# Designing a minibinder against a VapC45 PIN-like domain

How can a small helical protein grip a surface where acidic, basic and hydrophobic side chains lie close together? Each contact must repay the cost of displacing water, and each charge must suit its neighbors. A bacterial VapC45 PIN-like domain-containing protein posed this problem for a 69-residue minibinder. All structures and binding outcomes here came from computation, not measurement.

Target sequence: MKIVIDECLPKRMTQFFKKDSAYTVPQIGLNGSKDTELLEELDKRGIDVFVTIDGNIEYQQQFINRTFGTVVIISVSNRFNDLLHLKDKILEAVDSVSHGKIEHVF

Starting binder: QMSPAEALSEAVAYYYELAGDDDEDDDIIDKAMSVEYLVEQGELTGEAAREALRKHYRKIMALIARKLQ

Computed backbone of the complex, before any changes:
């Protein structure tokens, strides 16, 4: 499974996942690309799941019908220690989300 | 016995445990993991891959040593 973690999320979140399964956007050379360009590149690379946090309805519409599933974390904080309590729910959502769909985790 | 890529990934994991929320050296970590990603994808191979992985491994171990002092 190839998992990409959005740039605004803590890099330590990659440690929730099996080794060499998860990378952040900067770690795959796509930092600074955040809109349609990022998502098109993720489609090309054949990733399985994109993990991001919050965002309005317009932002989330971009993930519909992509080749990958998207997990959206709903949290007031993006700090690692504040997201740690969601680890099991995030892992479950990553395993279950279908391509072109969104699962919310709170 | 770990491969050079596995050794680098493990060193990064240990660095994250030591650093906690400290992101001072994140660009060094990101560069190391970018090399590991290219190796994992098969885009960097052979002796060039091994040399790059060893170079970044040494950089991460230096960061770890500083945090343990």
């Amino acid at each position: 499974m190839k998992i990409v973690i959005d740039e605004c999320l803590p890099k330590r979140m990659t440690q929730f996942f099996k080794k060499d399964s998860a990378y952040t956007v900067p770690q795959i050379g796509l930092n600074g690309s955040k809109d349609t360009e990022l998502l098109e590149e993720l489609d090309k690379r054949g990733i399985d799941v994109f993990v991001t946090i919050d965002g309005n309805i317009e932002y989330q519409q971009q993930f519909i019908n992509r080749t990958f599933g998207t997990v959206v974390i709903i949290s007031v904080s993006n700090r690692f220690n504040d997201l740690l309590h969601l680890k099991d729910k995030i892992l479950e959502a990553v395993d279950s989300v279908s391509h072109g769909k969104i699962e919310h985790v709170f | 016995q770990m491969s050079p890529a596995e050794a680098l990934s493990e060193a990064v994991a240990y660095y994250y445990e030591l650093a906690g929320d400290d992101d001072e050296d994140d660009d060094i970590i990101d560069k190391a993991m970018s090399v590991e990603y290219l190796v994992e994808q098969g885009e960097l191979t052979g002796e060039a891959a091994r040399e790059a992985l060893r170079k970044h491994y040494r950089k991460i171990m230096a960061l770890i040593a500083r945090k343990l002092q």

The binder faced the target with helices 1 and 2. Substitutions always refer to the binder, and each variant was built on and compared with the baseline, the best design up to that point.

## 1. Ser9Arg

Through Ser9Arg, the binder's predicted affinity rose sharply. In helix 1, Ser9 had hydrogen-bonded to target Asp20, whereas Arg9 made no steady contact. However, binder Glu36 and Glu40 no longer lay near Asp20, so the larger residue may have helped indirectly by relieving repulsion between acids. This variant became the baseline.

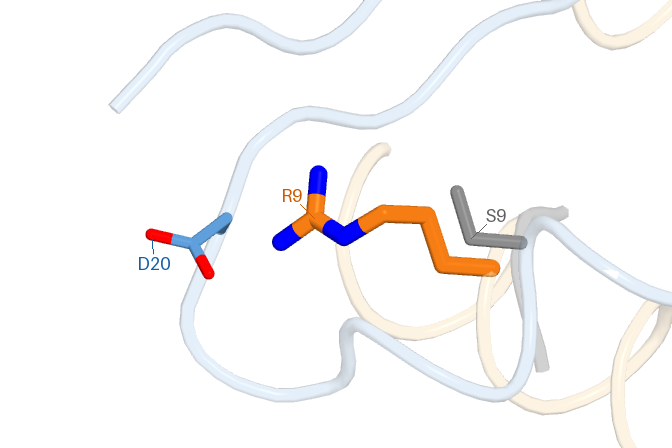
Ser9Arg near target Asp20, with the old side chain in gray, the new one in orange and target residues in blue. The close-ups each come from a single predicted structure, whose polar contacts are dashed; only those that persist from model to model count as bonds in the text.

## 2. Ala5Arg/Ser34His

Computed against the baseline, Ala5Arg/Ser34His was positive for binding. Arg5, in helix 1, grazed target Ser21 and Tyr23, where alanine had made no steady contact. His34, in helix 2, kept serine's hydrogen bond to the backbone of target Gln27. Binder Glu40 gained packing against target Ser21, and binder Gln41 a hydrogen bond to the backbone of target Arg45. Neither substitution could be credited alone, and both were carried forward.

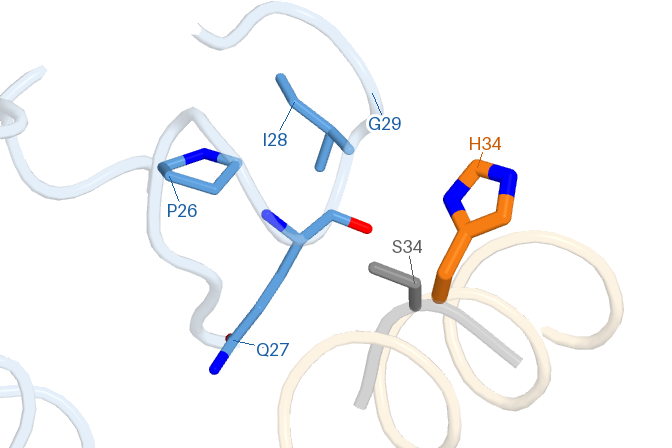
Ser34His beside target Pro26, Gln27, Ile28 and Gly29.

## 3. Glu36Arg

Glu36Arg rendered the binder less potent in the prediction. Both residues hydrogen-bonded from helix 2 to target Tyr23, but only glutamate also packed against it. Binder Gln41 lost its bonds to target Lys2 and Arg45, suggesting that the longer, oppositely charged side chain unsettled this stretch of helix. Glu36 was retained.

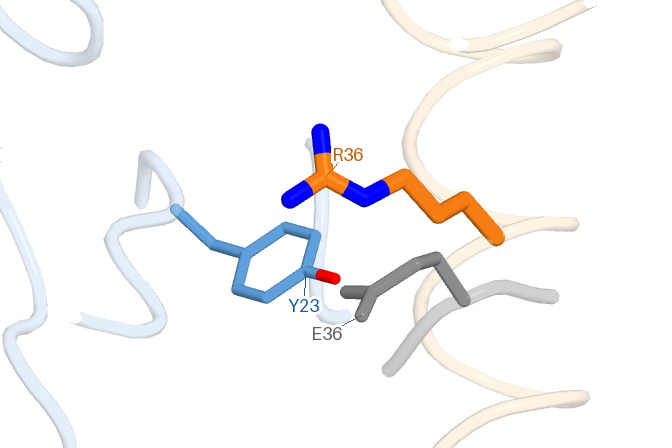
Glu36Arg beside target Tyr23.

## 4. Asp30Glu/Tyr37Ala

The Asp30Glu/Tyr37Ala variant was predicted to bind far worse. In helix 2, Asp30 had formed a salt bridge with target Lys11 and a hydrogen bond with Gln27. Tyr37 had rested against target Tyr23 and Ile28 and hydrogen-bonded to Arg45. With one lengthened and the other stripped of its ring, the binder could not be placed reliably. The pair was dropped, with the share of each unresolved.

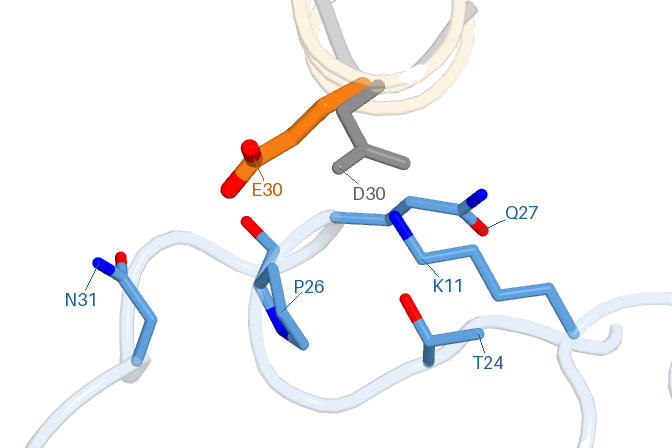
Asp30Glu near target Lys11, Pro26 and Gln27, with the variant laid onto the earlier design's pose.

## 5. Glu40Thr

With Glu40Thr, modelled affinity fell. From helix 2, Glu40 had packed against target Lys2 and Ser21 and hydrogen-bonded to Ser21. Threonine bonded to target Tyr23 instead, and neighboring binder Gln41 lost its hydrogen bonds. The shorter side chain probably could not reach glutamate's partners, and the baseline stood.

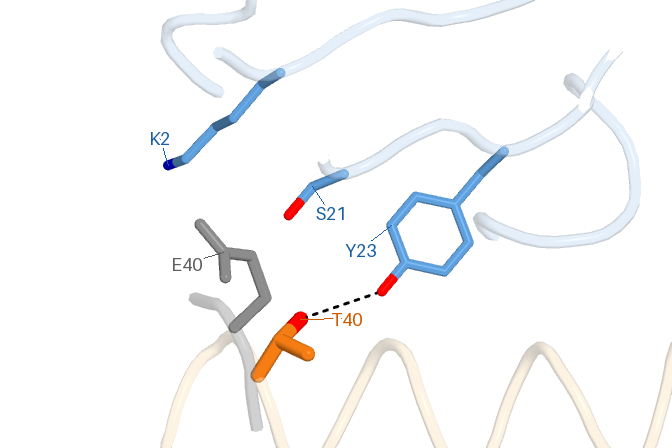
Glu40Thr with target Lys2, Ser21 and Tyr23.

## 6. Arg9Tyr

The computed outcome of Arg9Tyr was roughly flat. Arg9, which in this baseline hydrogen-bonded to target Ser21, gave way to a ring lying against target Lys19. New salt bridges, from binder Arg5 to target Asp20 and binder Glu6 to target Lys19, may have offset losses at binder Glu40 and Gln41. A positive charge thus seemed dispensable at position 9, although Arg9 stayed.

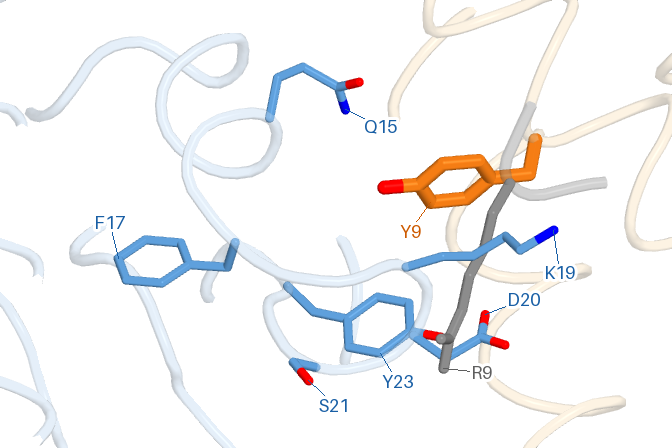
Arg9Tyr near target Lys19, Asp20 and Ser21.

## 7. Glu40Asp

Glu40Asp was expected to make the binder much less potent. Like threonine, aspartate traded target Lys2 and Ser21 for a hydrogen bond to Tyr23. The binder also shifted, leaving its Asp40 and Glu36 close to target Asp20. Repulsion added to a shorter reach could explain why this conservative substitution fared so poorly. It was discarded.

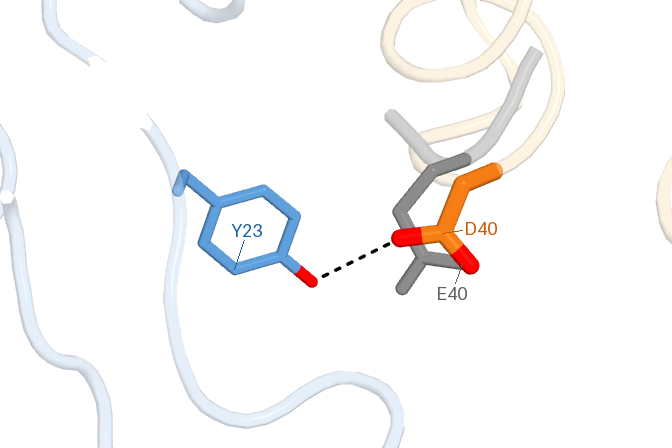
Glu40Asp beside target Tyr23, with the old binder laid onto the new pose.

## 8. Val12Met

The Val12Met variant bound far worse in the model. Val12, in helix 1, had only brushed target Gln15, and methionine found no steady partner. The binder moved, separating its Tyr16 from target Gln15 and its Asp26 from target Lys11. Valine may have mattered for seating the helices, though its own contact did not explain the loss. It was kept.

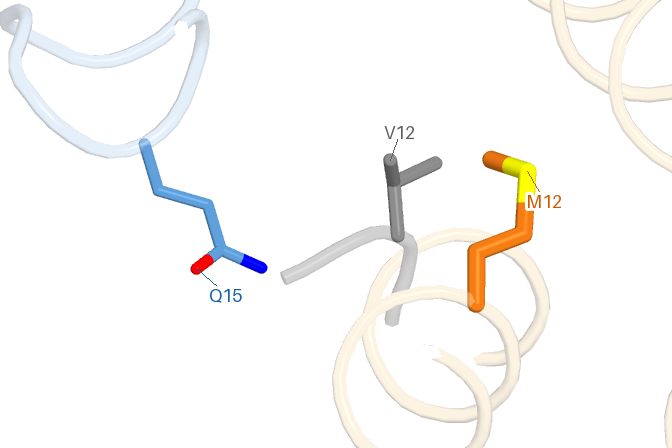
Val12Met near target Gln15.

## 9. Tyr37Val

Tyr37Val lowered predicted affinity steeply, and no trustworthy binding arrangement emerged. Valine is hydrophobic but short, and probably could not cover target Tyr23 and Ile28 as the ring had. Losing the ring was therefore damaging even with binder Asp30 intact. The baseline was unchanged.

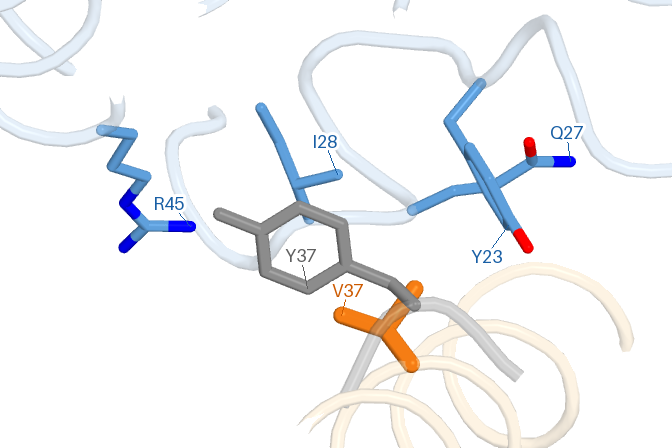
Tyr37Val among target Tyr23, Gln27, Ile28 and Arg45.

## 10. Ala13His

Set against the baseline, Ala13His was about neutral for computed binding. Alanine in helix 1 had made only glancing contact with target Gln15, while histidine hydrogen-bonded to it. Such a bond may merely replace one with water, yielding little net gain. Histidine was not adopted.

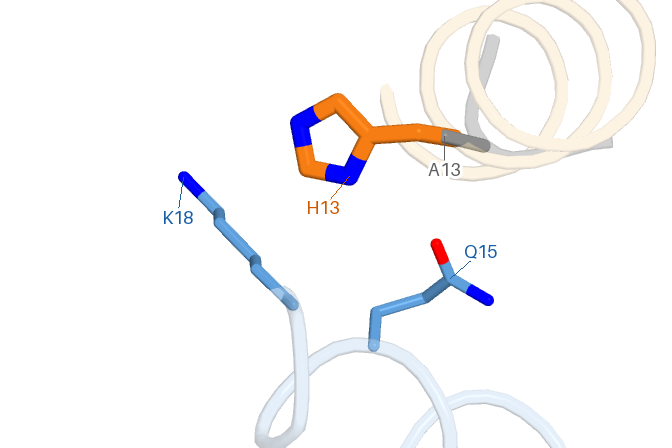
Ala13His near target Gln15 and Lys18.

## 11. Tyr16Val

Tyr16Val left the binder far less potent, by prediction. From helix 1, tyrosine had spanned target Lys11, Arg12 and Gln15. Valine missed Gln15, and binder Asp30 lost its hold on target Gln27. New salt bridges elsewhere did not compensate, suggesting that the ring's broad packing along these long side chains mattered more. Tyr16 remained.

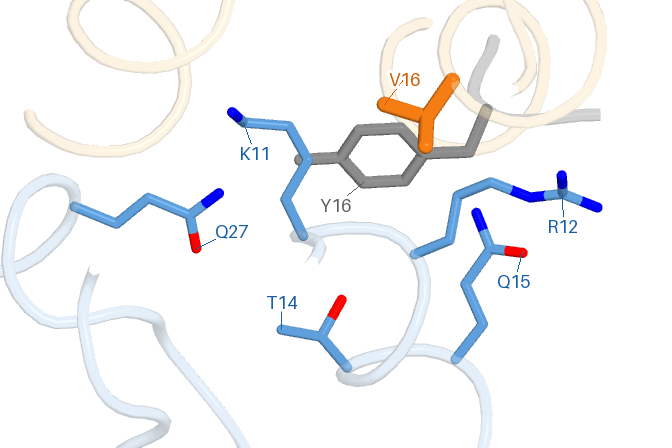
Tyr16Val facing target Lys11, Arg12 and Gln15.

## 12. Gln41Tyr

The Gln41Tyr variant was computed to bind worse. From helix 2, glutamine had hydrogen-bonded to target Lys2 and the backbone of Arg45, whereas tyrosine kept only the packing against Lys2. An amide can both donate and accept hydrogen bonds, and the rigid phenol apparently could not match its geometry. Gln41 was retained.

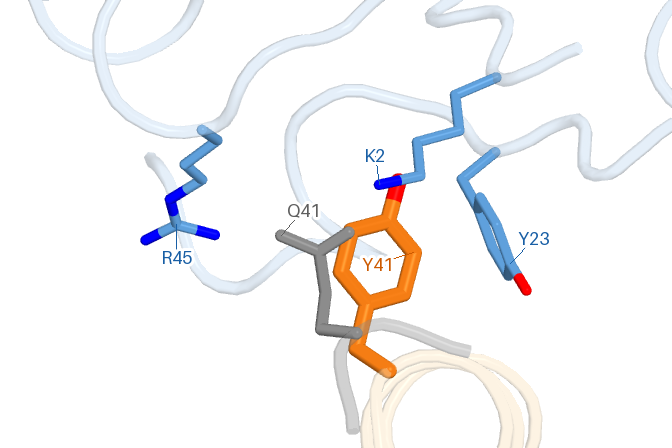
Gln41Tyr with target Lys2, Tyr23 and Arg45.

## 13. Ala13Val

Through Ala13Val, modelled affinity dropped sharply. Valine skimmed target Gln15 just as alanine had, but binder Tyr16 lost its packing there, and binder Glu40 and Gln41 also lost contacts. Since the larger histidine was tolerated, size alone was an unlikely cause. Valine's branching next to the backbone may have strained the helix. Ala13 stayed.

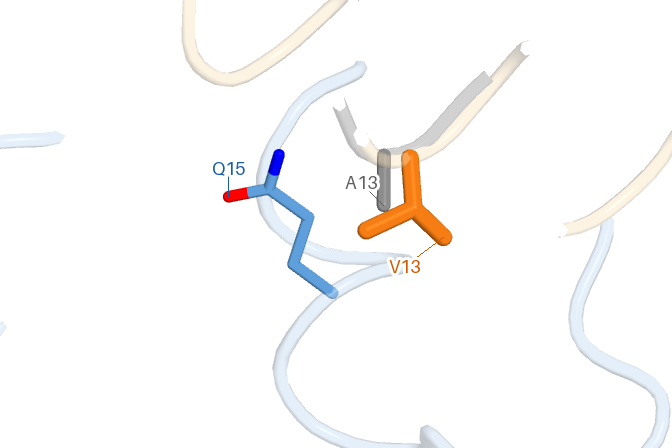
Ala13Val near target Gln15.

## 14. Tyr37Ile

For Tyr37Ile, the computed outcome was strongly negative, again without a dependable pose. Isoleucine offered more hydrophobic bulk than valine, yet still did not replace the ring against target Tyr23 and Ile28. Shape appeared to matter beyond hydrophobicity, and the variant was set aside.

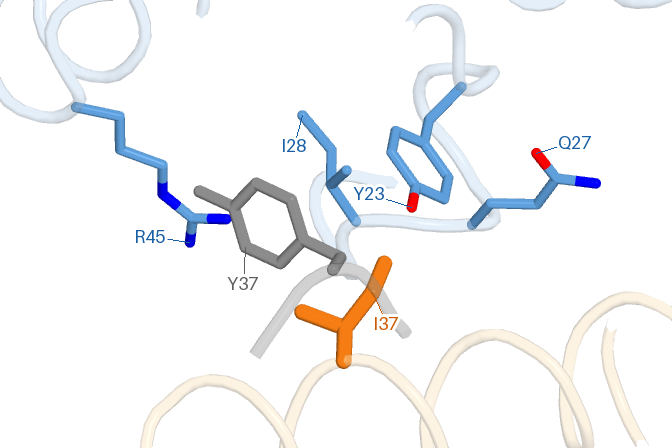
Tyr37Ile among target Tyr23, Gln27, Ile28 and Arg45.

## 15. Arg5Asp/Asp30Glu

Arg5Asp/Asp30Glu was predicted to reduce binding potency greatly. Asp5 lost arginine's light touch on target Ser21 and Tyr23. Glu30 kept the salt bridge to target Lys11 but exchanged Gln27 for packing against Pro26. The pose shifted, and binder Tyr16 and Met33 lost packing. Either the charge reversal or the longer acid could have been responsible, and neither was kept.

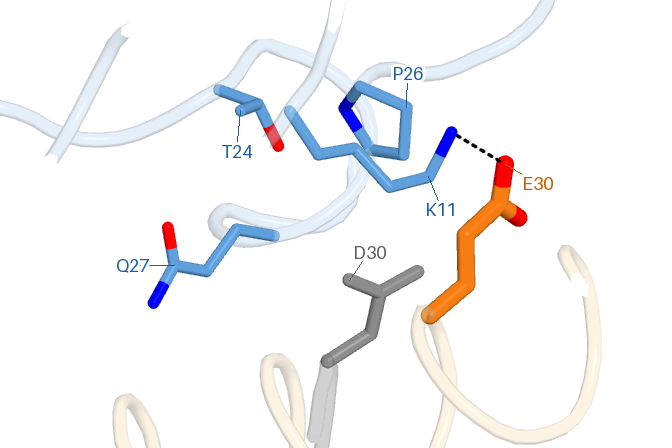
Asp30Glu with target Lys11, Thr24, Pro26 and Gln27.

## 16. Tyr16Trp

The Tyr16Trp variant bound worse in the calculation. Tryptophan still covered target Lys11, Arg12 and Gln15, but binder Asp30, Glu40 and Gln41 each lost contacts. The larger ring perhaps nudged helix 2 out of position. With valine apparently too small and tryptophan too bulky, tyrosine stayed.

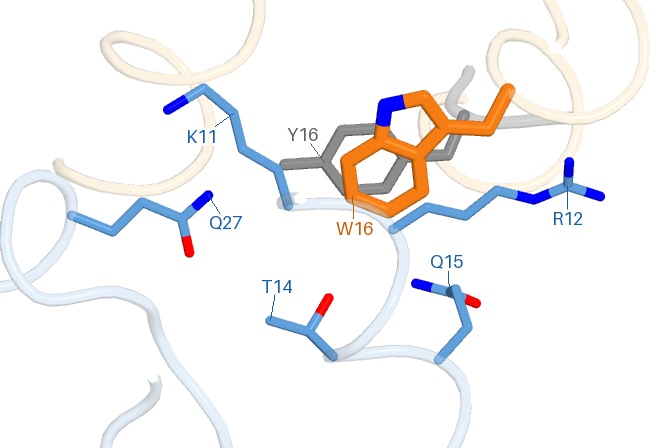
Tyr16Trp facing target Lys11, Arg12 and Gln15.

## 17. Tyr37Phe

With Tyr37Phe, predicted affinity rose. Phenylalanine preserved the packing against target Tyr23 and Ile28, and lay against Arg45 instead of hydrogen-bonding to it. Alongside the aliphatic variants, this suggested that the flat ring was the essential feature, and that the hydroxyl may not have repaid its loss of water. The substitution was carried forward.

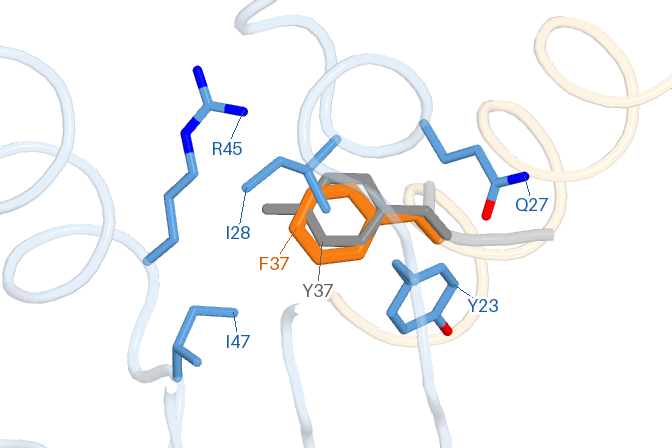
Tyr37Phe among target Tyr23, Gln27, Ile28, Arg45 and Ile47.

## What this target wants from a binder

The best design combined Ala5Arg/Ser9Arg/Ser34His/Tyr37Phe. It had a confidently modelled interface and was predicted to bind far better than the starting design.

Final binder: QMSPREALREAVAYYYELAGDDDEDDDIIDKAMHVEFLVEQGELTGEAAREALRKHYRKIMALIARKLQ

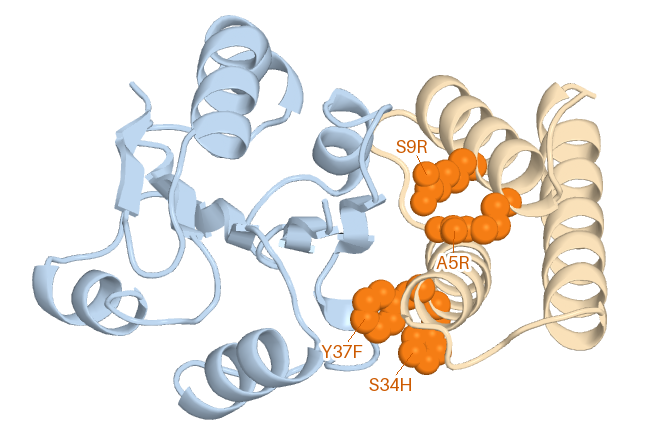
The final complex, with the target in pale blue, the binder in pale orange and side chains that differ from the start as orange spheres.

The predictions favored two aromatic anchors on the binder: phenylalanine at 37 against target Tyr23, Ile28 and Arg45, and tyrosine at 16 across target Lys11, Arg12 and Gln15. Around them, they favored polar side chains with suitable reach: Glu36 for target Tyr23, Glu40 for target Lys2 and Ser21, and Gln41 for target Lys2 and the Arg45 backbone. Position 9 did better with arginine than serine, and tyrosine served about equally well.

Binder Asp26 and Asp30 paired with target Lys11, while binder Met33 and His34 engaged target Gln27, although none of these was varied alone.

The predictions disfavored aliphatic replacements for either ring, a larger ring at 16, arginine at 36, shorter residues at 40, tyrosine at 41 and acids brought close to target Asp20. Methionine at 12 and valine at 13 were also costly, so even positions that hardly contact the target deserve care.